# Shaping a nanobody against a response regulator aspartate phosphatase

The target is a response regulator aspartate phosphatase from Geomicrobium sp. JCM 19055, or possibly one domain of it.

Target: MVHIKTMTNLAHVCFKMNNNNEGVYYLEEAQTLACEHGLEEYIARCMVLRGLYTMDDLALVEMAIQHLETNNLNFEIKEICEHVSEHYQAKGDYKIAYEYLIKANQSETIERRKGVTIS

Starting nanobody, numbered sequentially along its chain: QVQLQESGGGLVQAGGSLRLSCAASAADFSRYDFGWYRQAPGKERAAAAAALGPTASLAADSVKGRFTISRDNAKNTVYLQMNSLKPEDTAVYYCAAYDTRTTDGRYWGQGTQVTVSS

Predicted starting complex, target first:
């Protein structure tokens, strides 16, 4: 709920500031709460942060995105893909960064098409 | 620190099932998340499934619906149930543990071979 969103955001900010000890603290707390309450969005968000900042493993990021797709959370996928792109851009991996910008745009397009209704 | 030892690999016919086990020696088993990775001949090691905390699990699309990761906190053991096996599942399977309180605490087992024949 509110605490999970706050802790997830704090973890992300801490990692971006290279404050890894605090980032890991907030991430562990957020993951614990997400798992306890079955919050599928936050389970996936925690796995993204782990894939980007603690494991450097795109396979974890991809599993998290697939989890969000299964739950029809396309706005969340857009946001996550933008963050993944920023992460790899900062590392100088512009091919991966570009691929995730394309994915973010595709997720946004899917949501806009779902919202089109003829009445 | 954690040490991991996989078991349960072997030769199985396509369509069959196997259950892999990963025994973990750790003072605080609940501190870790776990994953199963696999490395097929000529390929890079790739994640197949992950267990986050005591209850959450995710699987890669290539094995979704066929592989299930689980953990038994009382036995300090992680499992990978593999059903409907295909020849492309042939790989060395590795158990991994992730220390949830550090940024560089990933530990690997030695691997167990799974071979799926047609």

Every structure and binding outcome here is a computed prediction, and nothing was measured.

## CDR2 and CDR3 against the helices

The first mutant changes the nanobody's Gly53 to Val and Leu58 to Ser, and it ranks far lower than the start. Leu58 originally rests on the target's Met47, Met63 and His67, while Gly53 only grazes target Gln31. The mutant cannot be placed reliably. Losing leucine's hydrophobic contacts is a plausible cause, but either edit could be responsible.

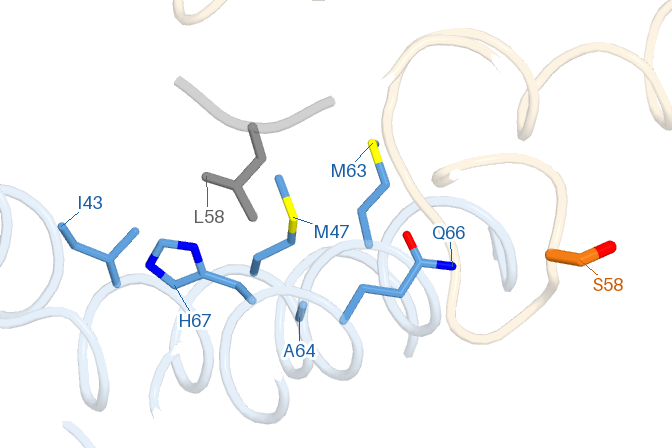
Leu58 to Ser, overlaid on the earlier pose near target Met47, Met63 and His67, with the old side chain gray, the new one orange and target residues blue. Each close-up shows one of several predicted models, with close polar atoms joined by dashes; some don't hold up in repeat predictions, and the text doesn't count them.

Changing Arg101 to Met in CDR3 brings a large predicted loss. No dependable binding pose emerges, and the arginine's faint contact with the target's Val24 does not explain why.

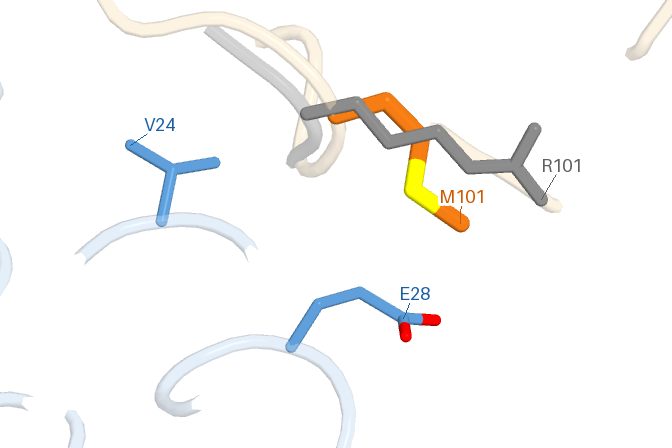
Arg101 to Met, overlaid on the earlier pose beside target Val24 and Glu28.

With Ala50 to Trp and Thr102 to Asp, predicted affinity rises, making this the best design so far. Alanine hardly reaches the target, whereas tryptophan lies against its Met47, Met55 and Leu60. Binder position 102 stays peripheral. Covering that hydrophobic patch probably helps, though the edits are not tested separately.

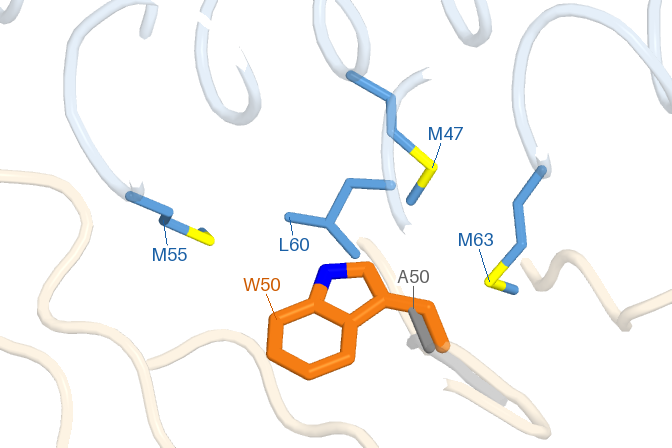
Ala50 to Trp among target Met47, Met55, Leu60 and Met63.

Adding Ala56 to Val leaves the ranking about level, and the edit is not kept. Valine settles against the target's Ile43, which alanine only skims, but binder Leu52 loses its contact with target Gln31.

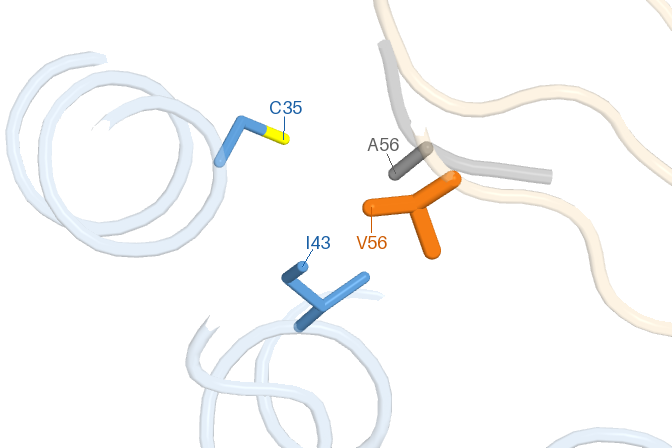
Ala56 to Val beside target Cys35 and Ile43.

## The patch around target Met63 and His67

Leu58 to Gly underperforms badly in silico. With no side chain to cover the target's Met47, Met63 and His67, the pose shifts, and hydrogen bonds to target Gln31 and Gln66 disappear. This lone edit suggests that leucine helps hold the whole nanobody in position.

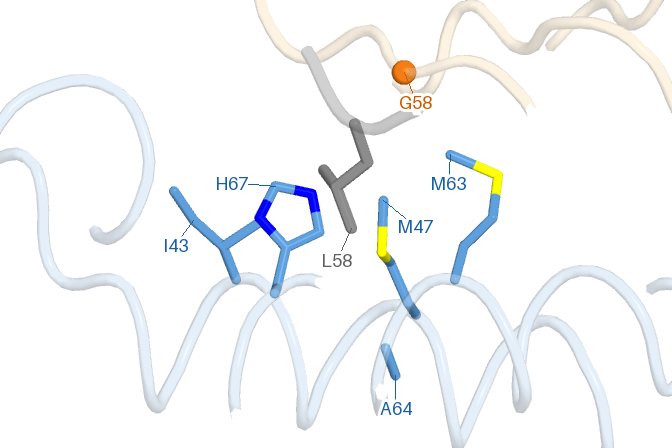
Leu58 to Gly opposite target Met47, Met63 and His67.

Pairing Leu58 to Ile with Tyr98 to Leu makes little predicted difference, so neither carries forward. Isoleucine retains the target's His67 but gives up Met47 and Met63. Leu98 keeps tyrosine's contact with target Met55 and adds Arg50. Both hydrophobic replacements may be tolerated, or their effects may cancel.

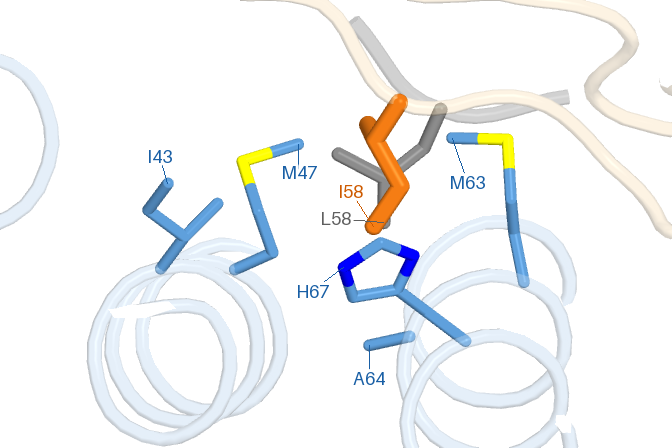
Leu58 to Ile facing target Met47, Met63 and His67.

The next mutant combines Leu58 to Tyr, Tyr98 to Ser, Thr103 to Gly and Arg106 to Gln, and predicted affinity falls sharply. Each new residue makes a hydrogen bond, to the target's His67, Arg50, Asn21 and Thr54 respectively. However, Tyr98's packing against target Met55 and Arg106's salt bridge to target Asp57 are gone. Hydrogen bonds compete with water and may be poor compensation.

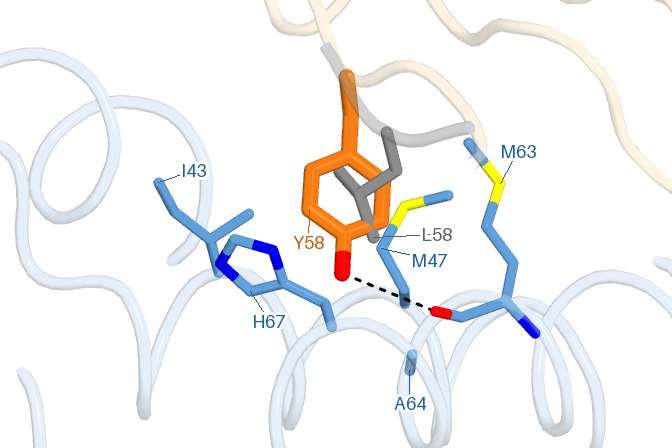
Leu58 to Tyr near target Met47, Met63 and His67.

## Around target Thr54 and Cys35

Ala56 to Val, Tyr98 to Phe, Asp102 to Thr and Thr103 to Ile together give a predicted gain, and all carry forward. Val56 sits more snugly on the target's Cys35 and Ile43, and Phe98 reaches target Arg50 and Thr54 as well as Met55. Ile103 keeps threonine's contacts with target Asn20 and Val24 and adds Thr54, while the restored Thr102 stays marginal. Binder Asp104 also gains a backbone hydrogen bond to target Thr54. Broader nonpolar contact is a likely benefit, but no single edit can take the credit.

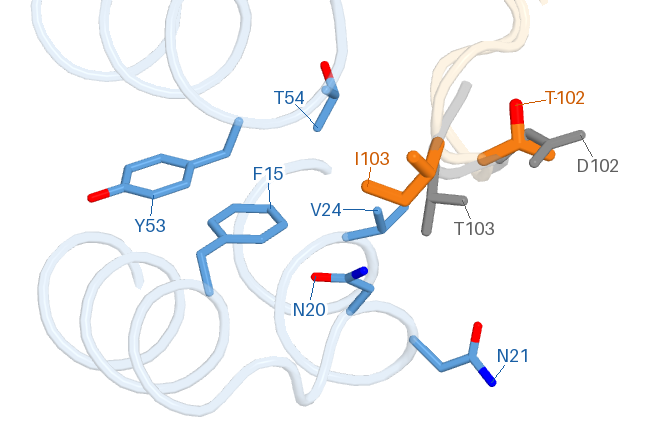
Thr103 to Ile and Asp102 to Thr near target Asn20, Val24 and Thr54.

A mutant with Gly53 to Glu and Asp104 to Thr ranks lower. Glycine only brushes the target's Gln31, and glutamate finds no firm contact either, while approaching target Glu28, which may repel it. Thr104 loses the backbone bond to target Thr54, so both edits are suspects.

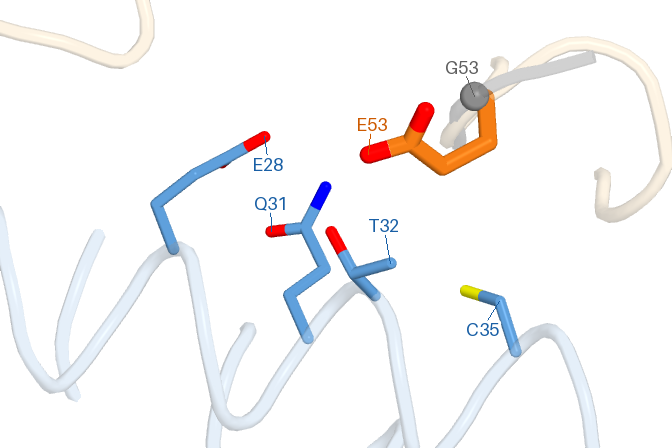
Gly53 to Glu beside target Glu28, Gln31, Thr32 and Cys35.

## The surface around target Met55 and Leu60

Reverting Trp50 to Ala outperforms the best design so far in silico and replaces it. Tryptophan's packing against the target's Met55 and Leu60 goes, but binder Phe98 now occupies the patch formed by those residues and Met47. The rings may compete for the same surface, so that bulk which suits the earlier design gets in the way in this one.

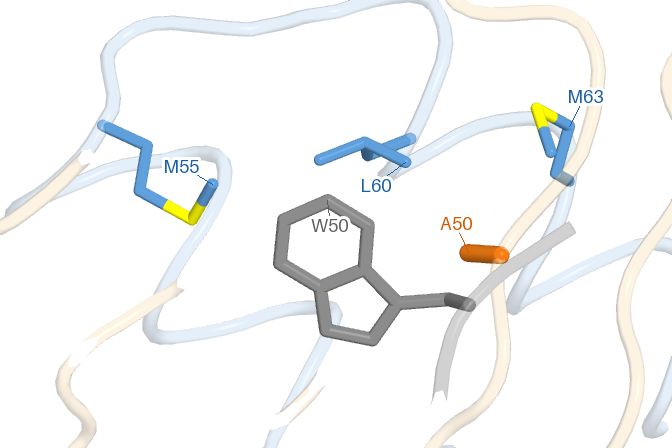
Trp50 to Ala by target Met55, Leu60 and Met63.

Changing Phe98 to Tyr produces a predicted loss. Both rings touch the target's Met47, Met55 and Leu60, so the contacts alone do not explain it. Tyrosine's hydroxyl may be costly to bury among nonpolar side chains.

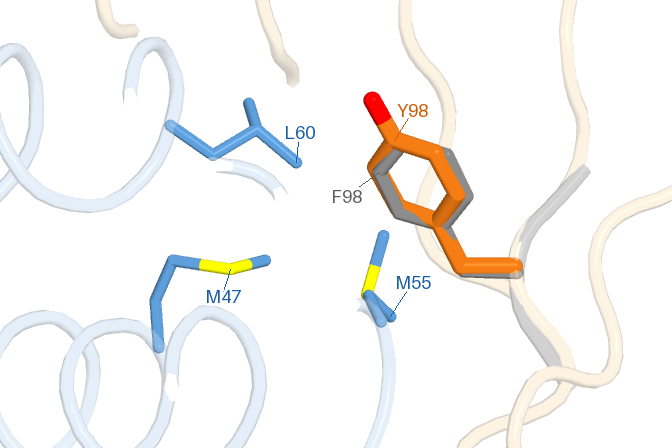
Phe98 to Tyr against target Met47, Met55 and Leu60.

Combining Gly53 to Asp, Phe98 to Tyr, Ile103 to Tyr and Arg106 to Met sends the ranking far lower. There is no trustworthy pose to inspect. Tyr98 is already unfavorable alone, and methionine cannot reproduce Arg106's salt bridge to the target's Asp57, but the other edits may also contribute.

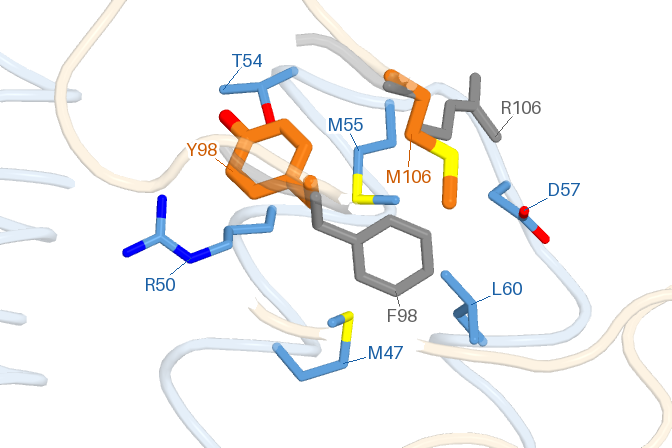
Phe98 to Tyr and Arg106 to Met, overlaid on the earlier pose near target Met55, Asp57 and Leu60.

Predicted affinity holds about steady with Asp104 to Glu, which is not retained. The backbone hydrogen bond to the target's Thr54 vanishes while binder Ile103 picks up target Asn21, suggesting that the bond is dispensable.

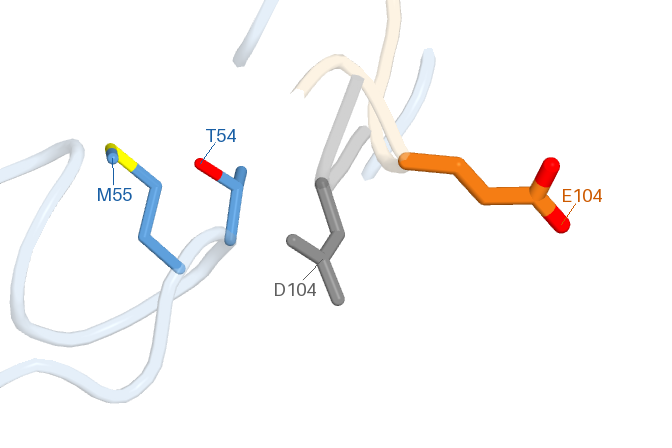
Asp104 to Glu next to target Thr54 and Met55.

## The face spanning target Gln31 and Met47

Asp33 to Val, in CDR1, causes a steep predicted loss. Aspartate accepts a hydrogen bond from the target's Gln31. Valine's side chain cannot, and it merely skims target Gln31 and Met47. CDR2 also loses contacts with target Cys35, Glu40 and His67, so this polar link may help align the neighboring loop.

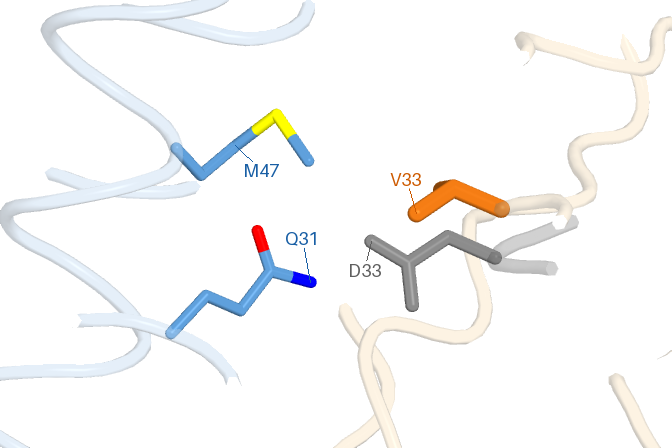
Asp33 to Val near target Gln31 and Met47.

With Leu52 to Trp and Arg106 to Ile, the design ranks far lower. Tryptophan leaves the target's Ile43, spreads across its Met47, Arg50, Met55 and Leu60, and hydrogen-bonds to its Gln31. Ile106 still touches target Met55 but loses arginine's bond to that backbone and its salt bridge to Asp57. The cost could come from those missing links, or from tryptophan intruding on Phe98's patch.

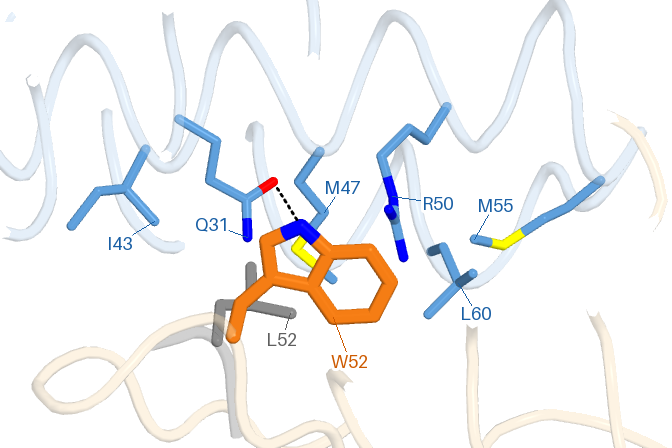
Leu52 to Trp among target Gln31, Ile43, Met47, Met55 and Leu60.

Phe98 to Val plus Asp104 to Glu underperforms in silico. Valine reaches the target's Met55 but not Met47 or Leu60, and Glu104 again lacks the backbone bond to target Thr54. Since Glu104 alone changes little, losing the ring is the likelier cause.

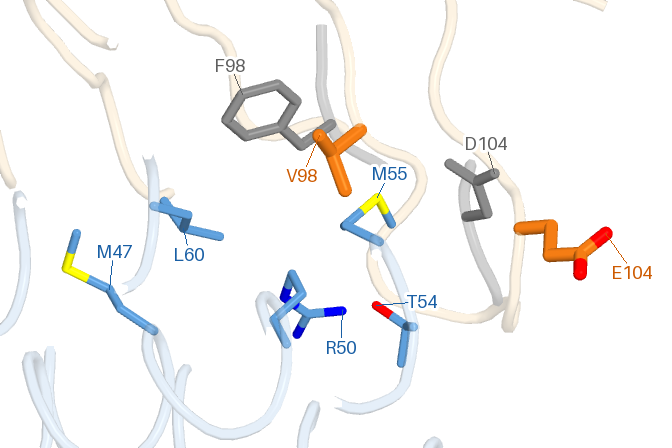
Phe98 to Val and Asp104 to Glu near target Met47, Thr54, Met55 and Leu60.

Leu52 to Phe, Pro54 to Arg, Ser57 to Arg and Thr100 to Met arrive together, and predicted affinity falls a long way. Phe52 trades the target's Ile43 for Leu60. Neither arginine finds a stable partner, and proline's contact with target Cys35 is lost. Met100 lies against target Glu28, Gln31 and Arg50 but lacks threonine's hydrogen bonds to Glu28 and Arg50. Any of these changes could matter.

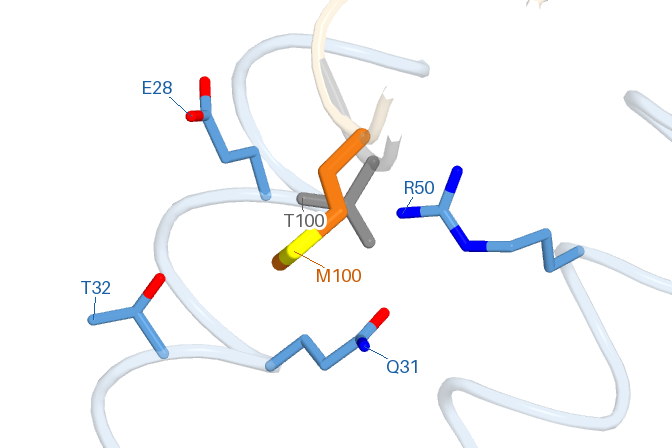
Thr100 to Met beside target Glu28, Gln31 and Arg50.

A mutant carrying Leu52 to Phe, Gly53 to Ala, Ser57 to Tyr and Leu58 to Asp shows a large predicted loss. Phe52 keeps the target's Met47 but leaves Ile43, which Tyr57 now touches, and Ala53 stays marginal. Asp58 abandons leucine's contacts with target Met63, Ala64 and His67. A charge probably suits that largely nonpolar patch poorly, although its effect is not isolated.

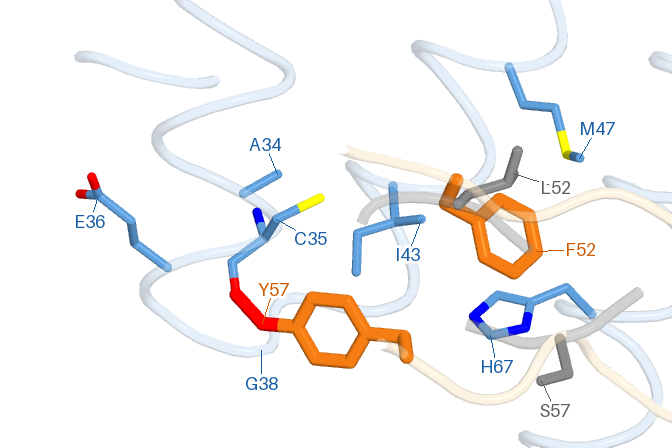
Leu52 to Phe and Ser57 to Tyr near target Cys35, Ile43, Met47 and His67.

## The whole interface

The best design overall is the one produced by Trp50 to Ala. It ranks far higher than the start and has a confidently predicted interface. Its net edits are Ala56 to Val, Tyr98 to Phe and Thr103 to Ile.

Final nanobody: QVQLQESGGGLVQAGGSLRLSCAASAADFSRYDFGWYRQAPGKERAAAAAALGPTVSLAADSVKGRFTISRDNAKNTVYLQMNSLKPEDTAVYYCAAFDTRTIDGRYWGQGTQVTVSS

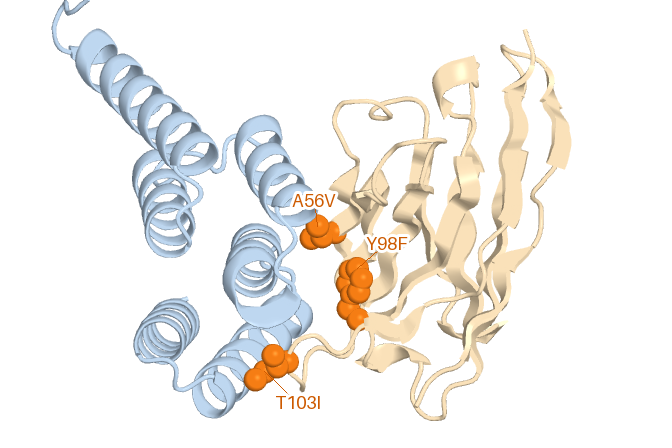
The final complex, with the target pale blue, the binder pale orange and side chains that differ from the start shown as orange spheres.

Against this target, the predictions favor well-fitted hydrophobic side chains supported by specific polar links. Binder position 98 does best with phenylalanine on the target's Met47, Met55 and Leu60, accompanied by a small alanine at binder position 50. Position 58 favors leucine, or perhaps isoleucine, by target Met63 and His67. Val56 and Ile103 extend the nonpolar contact, though their gain appears only as part of a group.

Among polar contacts, the predictions most directly favor keeping Asp33 for the target's Gln31. Combined edits also support Arg106 for target Asp57 and Thr100 for target Glu28, and Arg101 is worth retaining although its role is unclear. The changes to avoid are a tiny or polar residue at 58, a hydroxyl or a small side chain in place of Phe98, and a nonpolar replacement for Asp33. Enlarging Leu52 or Gly53 also calls for caution, since every mutant that does so ranks lower, albeit alongside other edits.